# Mutating an antibody Fv against a DUF504 protein

The target, a DUF504 domain-containing protein from Candidatus Thermoplasmatota: MVFPREVLNELRWHPTRSLDKAEITYEHRGAPGDVQVISGSEIVELGRSFFGTEESKIPYHRIRKIRLLGEKGETDKIWEFSP

The starting Fv: VH: EVQLVESGGSVVQPGRALRLSCAASGITFSINNMYWVRQAPGKGLEWLGYIFGRSGRAYYADSVKGRFTISRDNSKNTLYLQMNSLRIEDTAVYYCAKELDEDRLSPPNDDVWGQGTTVTVSS VL: QSVLTQPRSVSGSPGQSVTISCTGTSSDVGDIDFVSWYQQHPGKAPKFMIYDDNKRASGVPDRFSGSKSGNTASLIISGLQAEDEADYYCSSLDSNDTYVFGGGTQLTVL

Modelled complex:
């Protein structure tokens, strides 16, 4: 089983993939559909239990999907995570 | 080898301020997330706050919010805990700790703690 | 009181196994996926033992293992040795996404 943190970290260091090409969907009460979608380019820091953006600290257990985009904006790969 | 050494613990009166230091070696300090924990005599561990390495943004436990400030000086590889308006219940051993190094695909990813520095607040 | 409940004490004989539990006091603990465990000998700083529920930190013997089921995390120590006598703490995030520790468990090796 692969944790969301491990996927994000792999994309950050991957020789041909990039965290900047990823979309991260996480639980966010109050948002439309109770989720928020951000670009991997918004991630400043990866902690043990949460990651940081310029404005927020988000626990990994809220991540539901990571979608890696190709050059044309098509889906290259998806990881899905259960609550 | 990662080493963290706390200093600055002393005996002070209530209402005074004290600044603790945590000197780090063996890590790329500027990208390491760090945190502080204290342990009152005969009690368990209490998390105090956390600071991100890259942004320097800090977060605090409710028990110390508004009185304590976490900061870092990357040129000195040193983490600080500024404690204001000290109370008798702040008496504890204070530990600094590093979290994992997030810029790596591989270990070491262990949290490392210092040996602690003792703060006693008494009349 | 801690949102993570641990037994106050446990005991075992050399060579036996013991389990130390860490139970959440709310439904939010059942969502924690990154439980850590710390060992603290008297007068010493805590030592990082287990992270991410079940991964051993560097240099930790494989007789220490972690697991999680529902809202309860467990530290299992097999083949007990005298040096395992210590206090053990679990940690996780609370519902405010802030780290919390369990109250601690004193392990005695008889």
């Amino acid at each position: 089983m692969v944790f969301p943190r491990e996927v994000l970290n792999e994309l950050r260091w991957h020789p041909t993939r990039s965290l900047d090409k990823a979309e991260i969907t996480y639980e966010h009460r109050g948002a439309p559909g109770d989720v928020q979608v951000i670009s991997g380019s918004e991630i400043v820091e990866l902690g043990r239990s949460f990651f940081g953006t310029e404005e927020s600290k988000i626990p990994y257990h809220r991540i539901r999907k990571i979608r890696l985009l190709g050059e044309k904006g098509e889906t290259d790969k998806i990881w899905e995570f259960s609550p | 080898e990662v080493q963290l050494v706390e200093s600055g613990g002393s005996v002070v009166q209530p209402g005074r301020a004290l600044r603790l230091s945590c000197a780090a070696s063996g890590i790329t300090f500027s990208i390491n997330n760090m945190y502080w924990v204290r342990q009152a005599p005969g009690k368990g561990l209490e998390w105090l706050g956390y600071i991100f390495g890259r942004s320097g943004r800090a977060y605090y436990a409710d028990s110390v919010k508004g009185r304590f400030t976490i900061s870092r000086d990357n040129s000195k590889n040193t983490l600080y805990l500024q404690m204001n308006s000290l109370r008798i219940e702040d008496t504890a051993v204070y530990y600094c700790a590093k979290e994992l190094d997030e810029d790596r695909l591989s270990p070491p990813n262990d949290d490392v703690w210092g040996q602690g520095t003792t703060v006693t607040v008494s009349s | 009181q801690s949102v993570l409940t641990q037994p106050r004490s446990v005991s075992g004989s050399p060579g036996q196994s013991v389990t130390i539990s860490c139970t959440g006091t709310s439904s939010d603990v059942g969502d924690i996926d990154f439980v850590s465990w710390y060992q603290q000998h008297p007068g010493k700083a805590p030592k990082f033992m287990i992270y991410d529920d079940n991964k051993r930190a560097s240099g930790v013997p494989d007789r220490f293992s972690g697991s999680k089921s529902g809202n309860t995390a467990s530290l299992i120590i097999s083949g007990l040795q005298a040096e395992d006598e210590a206090d053990y703490y679990c940690s996780s995030l609370d519902s405010n996404d802030t780290y919390v520790f369990g109250g601690g468990t004193q392990l005695t090796v008889l």

The site spans a strand-and-loop stretch from Val44 to Pro59, flanked by helical residues including Arg5, Trp13 and Arg62. It combines the hydrophobic Leu46 and Phe50 with charged groups such as Glu45 and Arg48.

Antibody residues are marked HC (heavy chain) or LC (light chain) and numbered sequentially along each chain; unmarked residues are the target's. Each candidate is built on and compared with the reference, the best design so far. Every structure, gain, loss and neutral result here is computed rather than measured.

## LC Y51G and LC L93F

This pair is predicted to weaken binding greatly. In the reference, framework residue LC Tyr51 rests against Arg48, while LC Leu93 in CDR-L3 meets Ser49, Phe50 and Pro59. Glycine may leave a gap and phenylalanine may crowd its neighbours, but the candidate yields no reliable structure to check.

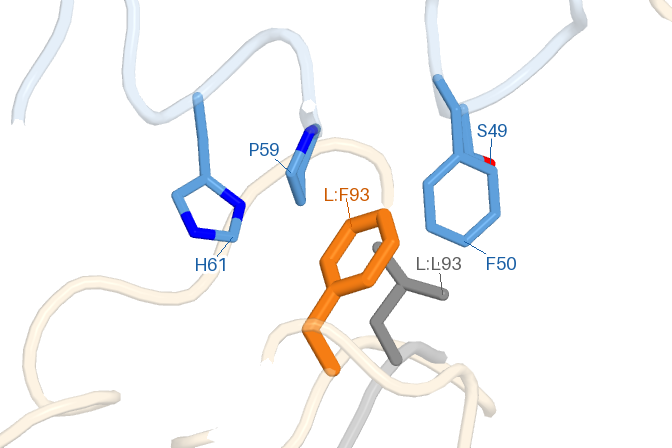
LC L93F near Ser49, Phe50 and Pro59, with the old side chain gray, the new one orange and target residues blue. Here and below, any dashes link polar atoms that lie close in one sampled model; only those that persist from model to model count as bonds in the text.

## HC G53P, HC D103F and LC D31E

By the model, this candidate is far less likely to bind, and its placement is uncertain. HC Gly53 in CDR-H2 normally hydrogen-bonds to Glu45 through its backbone, which proline could disrupt. Phenylalanine cannot replace the salt bridge from HC Asp103 in CDR-H3 to Arg12. LC Asp31 has no stable contact, but no single mutation can be blamed.

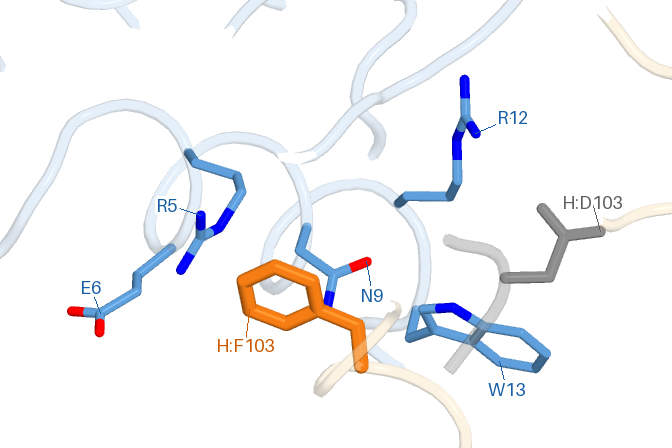
HC D103F near Arg12 and Trp13, with the variant laid onto the earlier pose.

## HC G56A and HC D110E

The modelled interface is about as good as before, so the reference stays. HC Gly56 in CDR-H2 makes no lasting contact, HC Asp110 in CDR-H3 only grazes Arg48, and neither replacement engages the target. These peripheral positions appear to tolerate small changes.

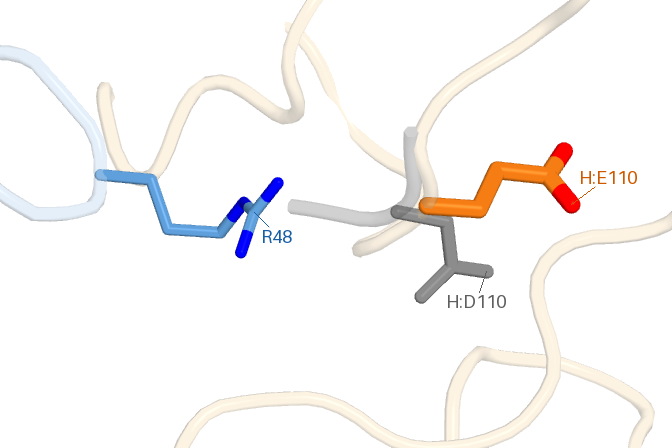
HC D110E beside Arg48.

## HC E99W

Tryptophan here is predicted to diminish binding sharply. HC Glu99 in CDR-H3 lies against Gly47 and Arg48 and hydrogen-bonds to the Arg48 backbone. The candidate has no dependable docked structure; a bulky indole probably cannot fill this close, polar role.

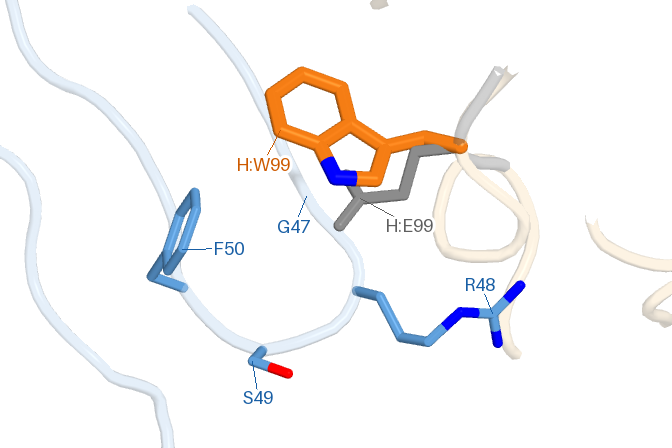
HC E99W near Gly47 and Arg48, with the variant laid onto the earlier pose.

## HC R57K and HC D103E

This candidate is superior by the score and becomes the reference. In CDR-H2, HC Lys57 hydrogen-bonds to the backbone of Glu54 and Glu55, where arginine reached Thr53 and Glu54, keeping a positive charge by this acidic loop. HC Glu103 still touches Trp13 but loses aspartate's backbone hydrogen bond to it and the Arg12 salt bridge. The contacts do not readily explain the gain.

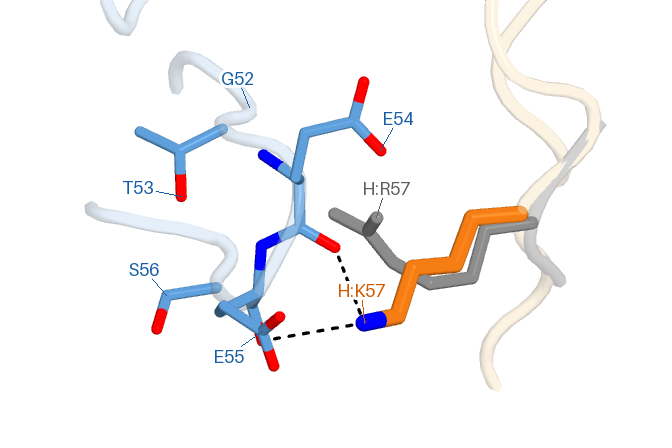
HC R57K beside Thr53, Glu54 and Glu55.

## LC Y99H

The modelled interface deteriorates. LC Tyr99 in CDR-L3 hydrogen-bonds to Ser49 and lies against both Ser49 and Phe50. Histidine bonds to Lys57 instead, and the antibody repositions. Tyrosine's longer reach and hydroxyl seem better suited to this loop.

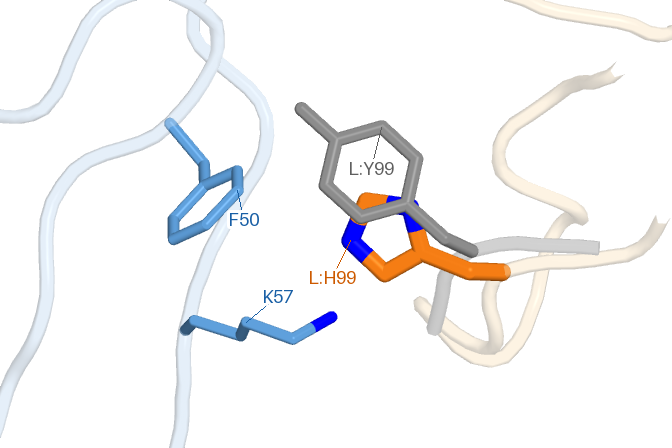
LC Y99H near Phe50 and Lys57, with the old binder laid onto the new pose.

## HC E99D

Shortening this side chain is predicted to weaken binding. Aspartate keeps the hydrogen bond to the Arg48 backbone and even adds a salt bridge, but loses glutamate's close fit against Gly47 and Arg48. Together with the tryptophan result, this suggests that length and shape matter beyond charge.

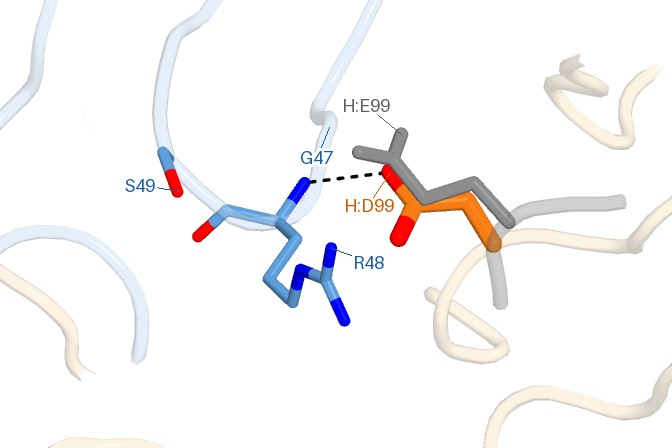
HC E99D beside Gly47, Arg48 and Ser49.

## HC S55M

The methionine candidate is inferior by the score. HC Ser55 in CDR-H2 hydrogen-bonds to Glu45 through both backbone and hydroxyl. Methionine keeps the backbone bond and touches Val44, Glu45, Gly52 and Thr53, but that extra surface apparently does not make up for the hydroxyl. Some contacts with Arg48 also disappear elsewhere.

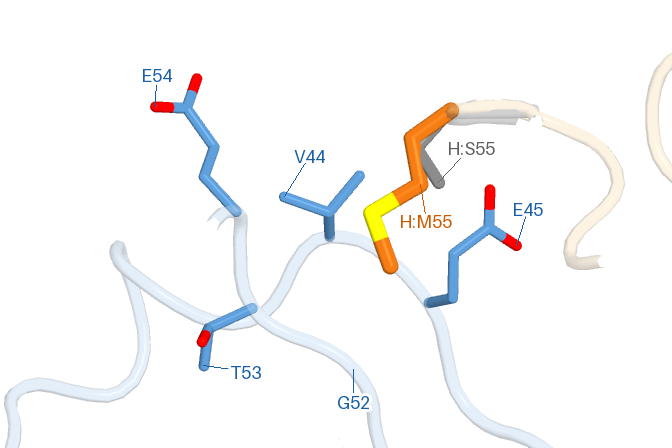
HC S55M among Val44, Glu45, Gly52 and Thr53.

## LC I32L, LC Y51E and LC K55R

Together these are predicted to boost binding, and all are carried forward. LC Glu51 replaces tyrosine's contact against Arg48 with salt bridges to Arg5 and Arg48. LC Arg55 in CDR-L2 adds contact with Phe3 while keeping lysine's Glu6 salt bridge and its proximity to the like-charged Arg5. Position 32 in CDR-L1 stays out of contact. An acid between arginines is a plausible cause, though it is not tested alone.

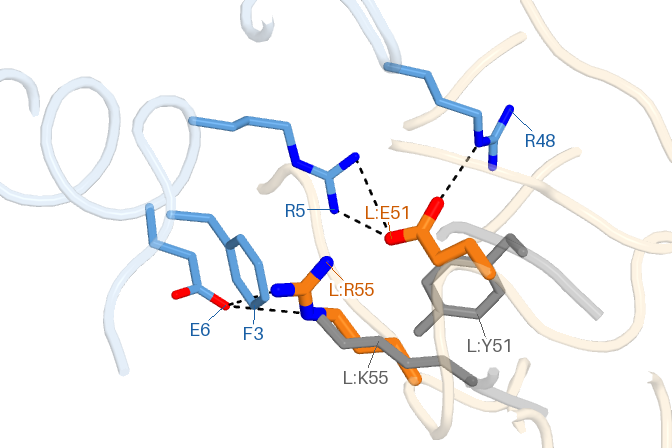
LC K55R and LC Y51E near Phe3, Arg5, Glu6 and Arg48.

## HC Y59H

The model rates this candidate less likely to bind. Both rings at this CDR-H2 position touch Lys57, so the direct contacts explain little. Tyrosine may offer the lysine a better aromatic surface, and with histidine HC Leu105 also loses touch with Asn9 and Leu46.

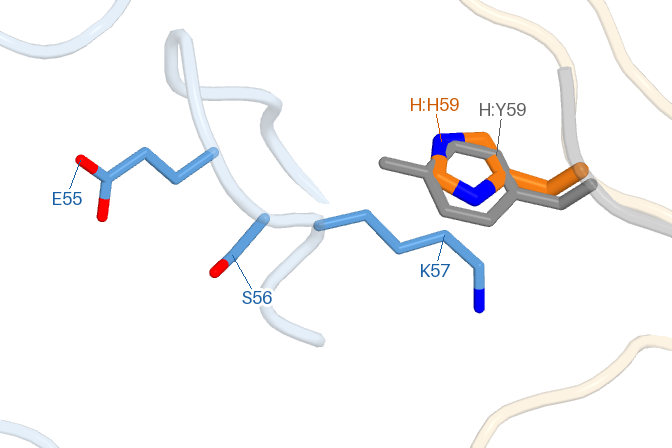
HC Y59H beside Ser56 and Lys57.

## HC S55Y

The modelled interface deteriorates severely. Tyrosine reaches Val44 and Glu54 but gives up serine's hydrogen bonding to Glu45, and the nearby HC Gly53 loses its bond too. As with methionine, a larger side chain seems a poor trade for a small hydroxyl.

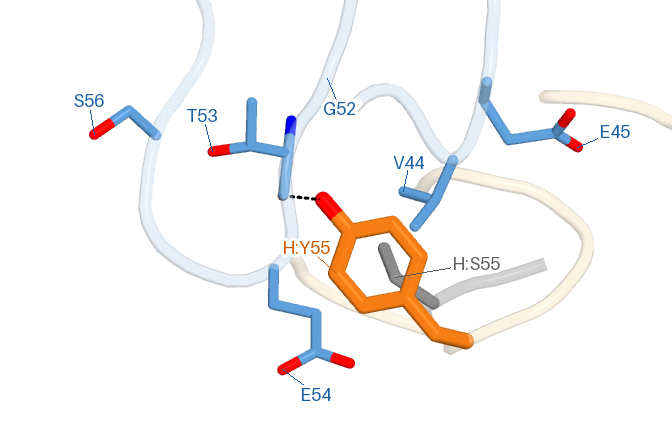
HC S55Y near Val44, Glu45 and Glu54.

## HC F52W and LC Y99W

This candidate is far inferior by the score. HC Phe52 in CDR-H2 nestles among Glu45, Phe50, Gly52 and Lys57, and tryptophan extends that to Gly47 and Phe51. LC Trp99 retains most of tyrosine's contacts but not its hydrogen bond to the Ser49 backbone. HC Tyr50 loses Phe50 and HC Gly53 loses Glu45, suggesting that the larger rings displace their neighbours.

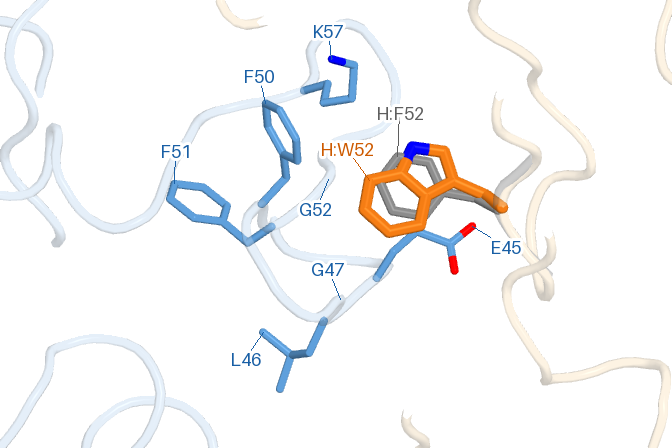
HC F52W among Glu45, Gly47, Phe50, Phe51, Gly52 and Lys57.

## HC D111W

Binding is predicted to weaken drastically. HC Asp111 in CDR-H3 forms a salt bridge with Arg48, whereas tryptophan finds no consistent partner. The Fv settles differently, and HC Glu99 loses its hydrogen bond to the Arg48 backbone. The acid probably helps anchor this whole region.

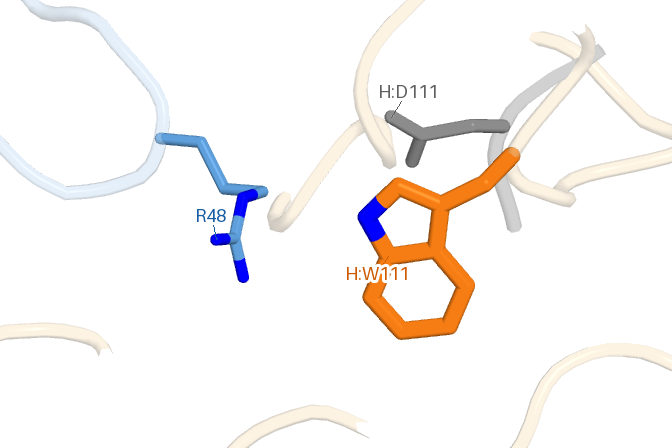
HC D111W near Arg48, with the old binder laid onto the new pose.

## HC Y50Q, HC F52Y and LC Y99S

By the model, this combination is much less likely to bind. HC Tyr50 in CDR-H2 and LC Tyr99 both touch Phe50, but their replacements disengage. HC Tyr52 keeps Glu45 and Phe50 while losing Gly52 and Lys57, and the binding geometry changes. Dismantling the aromatic cluster around Phe50 is the likely cost, although individual effects cannot be separated.

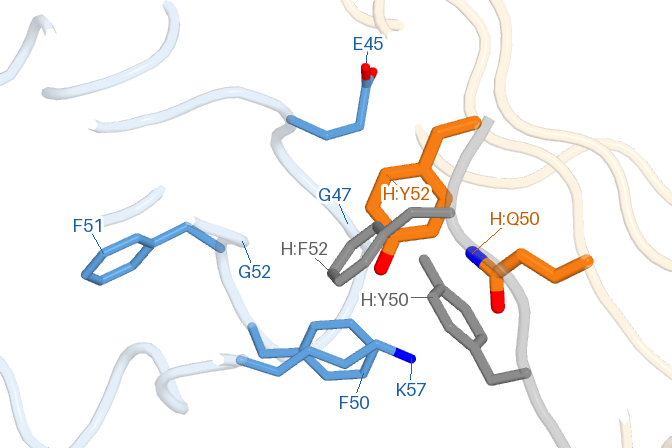
HC F52Y and HC Y50Q near Glu45, Phe50 and Lys57.

## HC E102I

The modelled interface improves, making this the new reference. HC Glu102 in CDR-H3 merely brushes Arg12 and Trp13. Isoleucine settles against Arg5 and Leu46, and its backbone hydrogen-bonds to Asn9. The neighbouring HC Glu103 gains an Arg12 salt bridge, although HC Leu105 loses contacts. A branched hydrophobic side chain plausibly suits Leu46 and the aliphatic stem of Arg5.

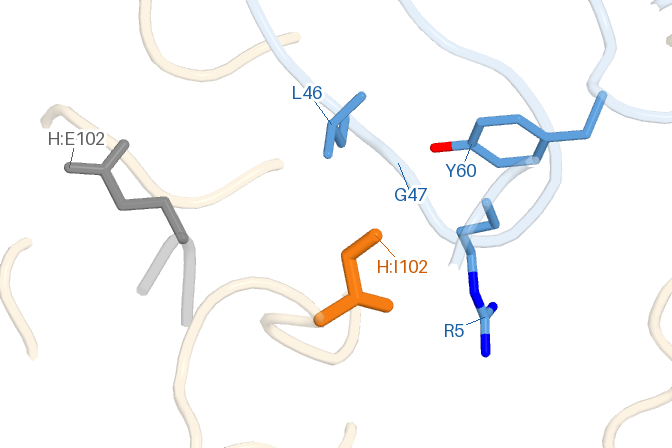
HC E102I near Arg5 and Leu46, with the old binder laid onto the new pose.

## LC L93I

Predicted binding is essentially unchanged, and leucine is retained. Isoleucine keeps the Ser49 contact but drops Phe50, so that particular contact seems dispensable when the side chain remains similar in size and character.

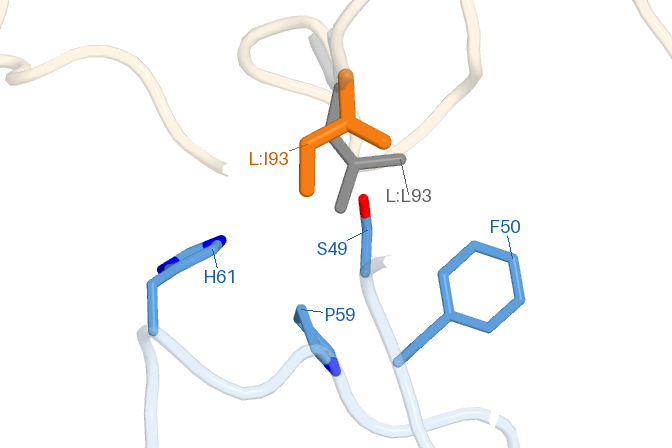
LC L93I near Ser49 and Phe50.

## HC L100E, LC L93I and LC D97N

These mutations are predicted to diminish binding greatly. HC Glu100 in CDR-H3 touches Arg48 as leucine does, without forming a salt bridge. LC Asn97 in CDR-L3 turns aspartate's Arg62 salt bridge into a hydrogen bond and loses Pro59 and His61. The antibody moves, and LC Ile93 now meets Pro59 instead of Ser49 and Phe50. Since LC L93I alone is neutral, suspicion falls on the other mutations or the combination.

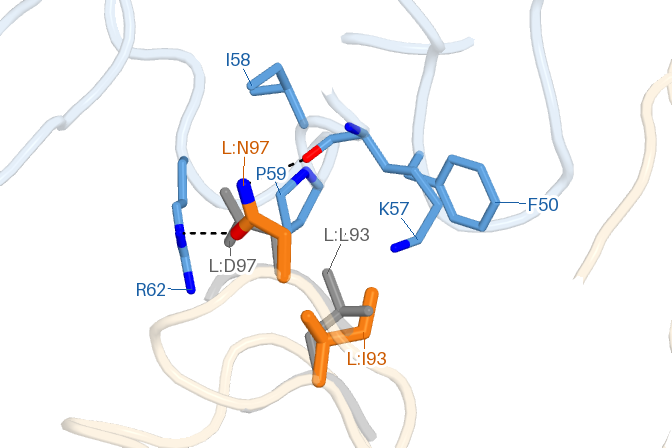
LC D97N and LC L93I near Phe50, Lys57, Pro59 and Arg62, with the old binder laid onto the new pose.

## The final design

The best design overall carries HC R57K, E102I and D103E with LC I32L, Y51E and K55R. It is far superior to the start by the score, and its interface is predicted with confidence.

Its sequences: VH: EVQLVESGGSVVQPGRALRLSCAASGITFSINNMYWVRQAPGKGLEWLGYIFGRSGKAYYADSVKGRFTISRDNSKNTLYLQMNSLRIEDTAVYYCAKELDIERLSPPNDDVWGQGTTVTVSS VL: QSVLTQPRSVSGSPGQSVTISCTGTSSDVGDLDFVSWYQQHPGKAPKFMIEDDNRRASGVPDRFSGSKSGNTASLIISGLQAEDEADYYCSSLDSNDTYVFGGGTQLTVL

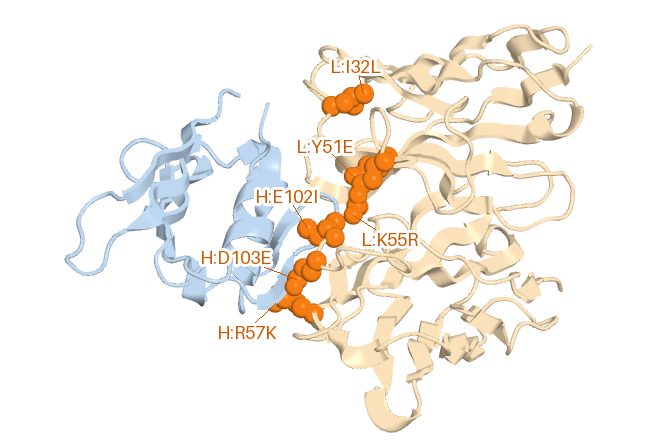
The final complex, with the target pale blue, the binder pale orange and side chains differing from the start as orange spheres.

## What this target wants

The predictions favor acids facing the target's arginines: HC Asp111 at Arg48, LC Glu51 between Arg5 and Arg48, HC Glu103 at Arg12 and LC Asp97 at Arg62, although only the first is tested alone. Fit matters too, with glutamate preferred to aspartate at HC 99 and isoleucine to glutamate at HC 102, beside Leu46.

They also favor an aromatic cluster of HC Tyr50, HC Phe52 and LC Tyr99 around Phe50, supported by leucine or isoleucine at LC 93. Along the neighbouring strands and loop, the preferred design keeps small HC Gly53 and HC Ser55 hydrogen-bonded to Glu45, HC Lys57 by Glu55, and HC Tyr59 against Lys57.

The modelled results argue against bulk at HC 55, 99 and 111, histidine in place of the tyrosines at HC 59 and LC 99, and enlarging or stripping the aromatic cluster. Extra contacts seem to be of little value when they displace well-placed hydrogen bonds.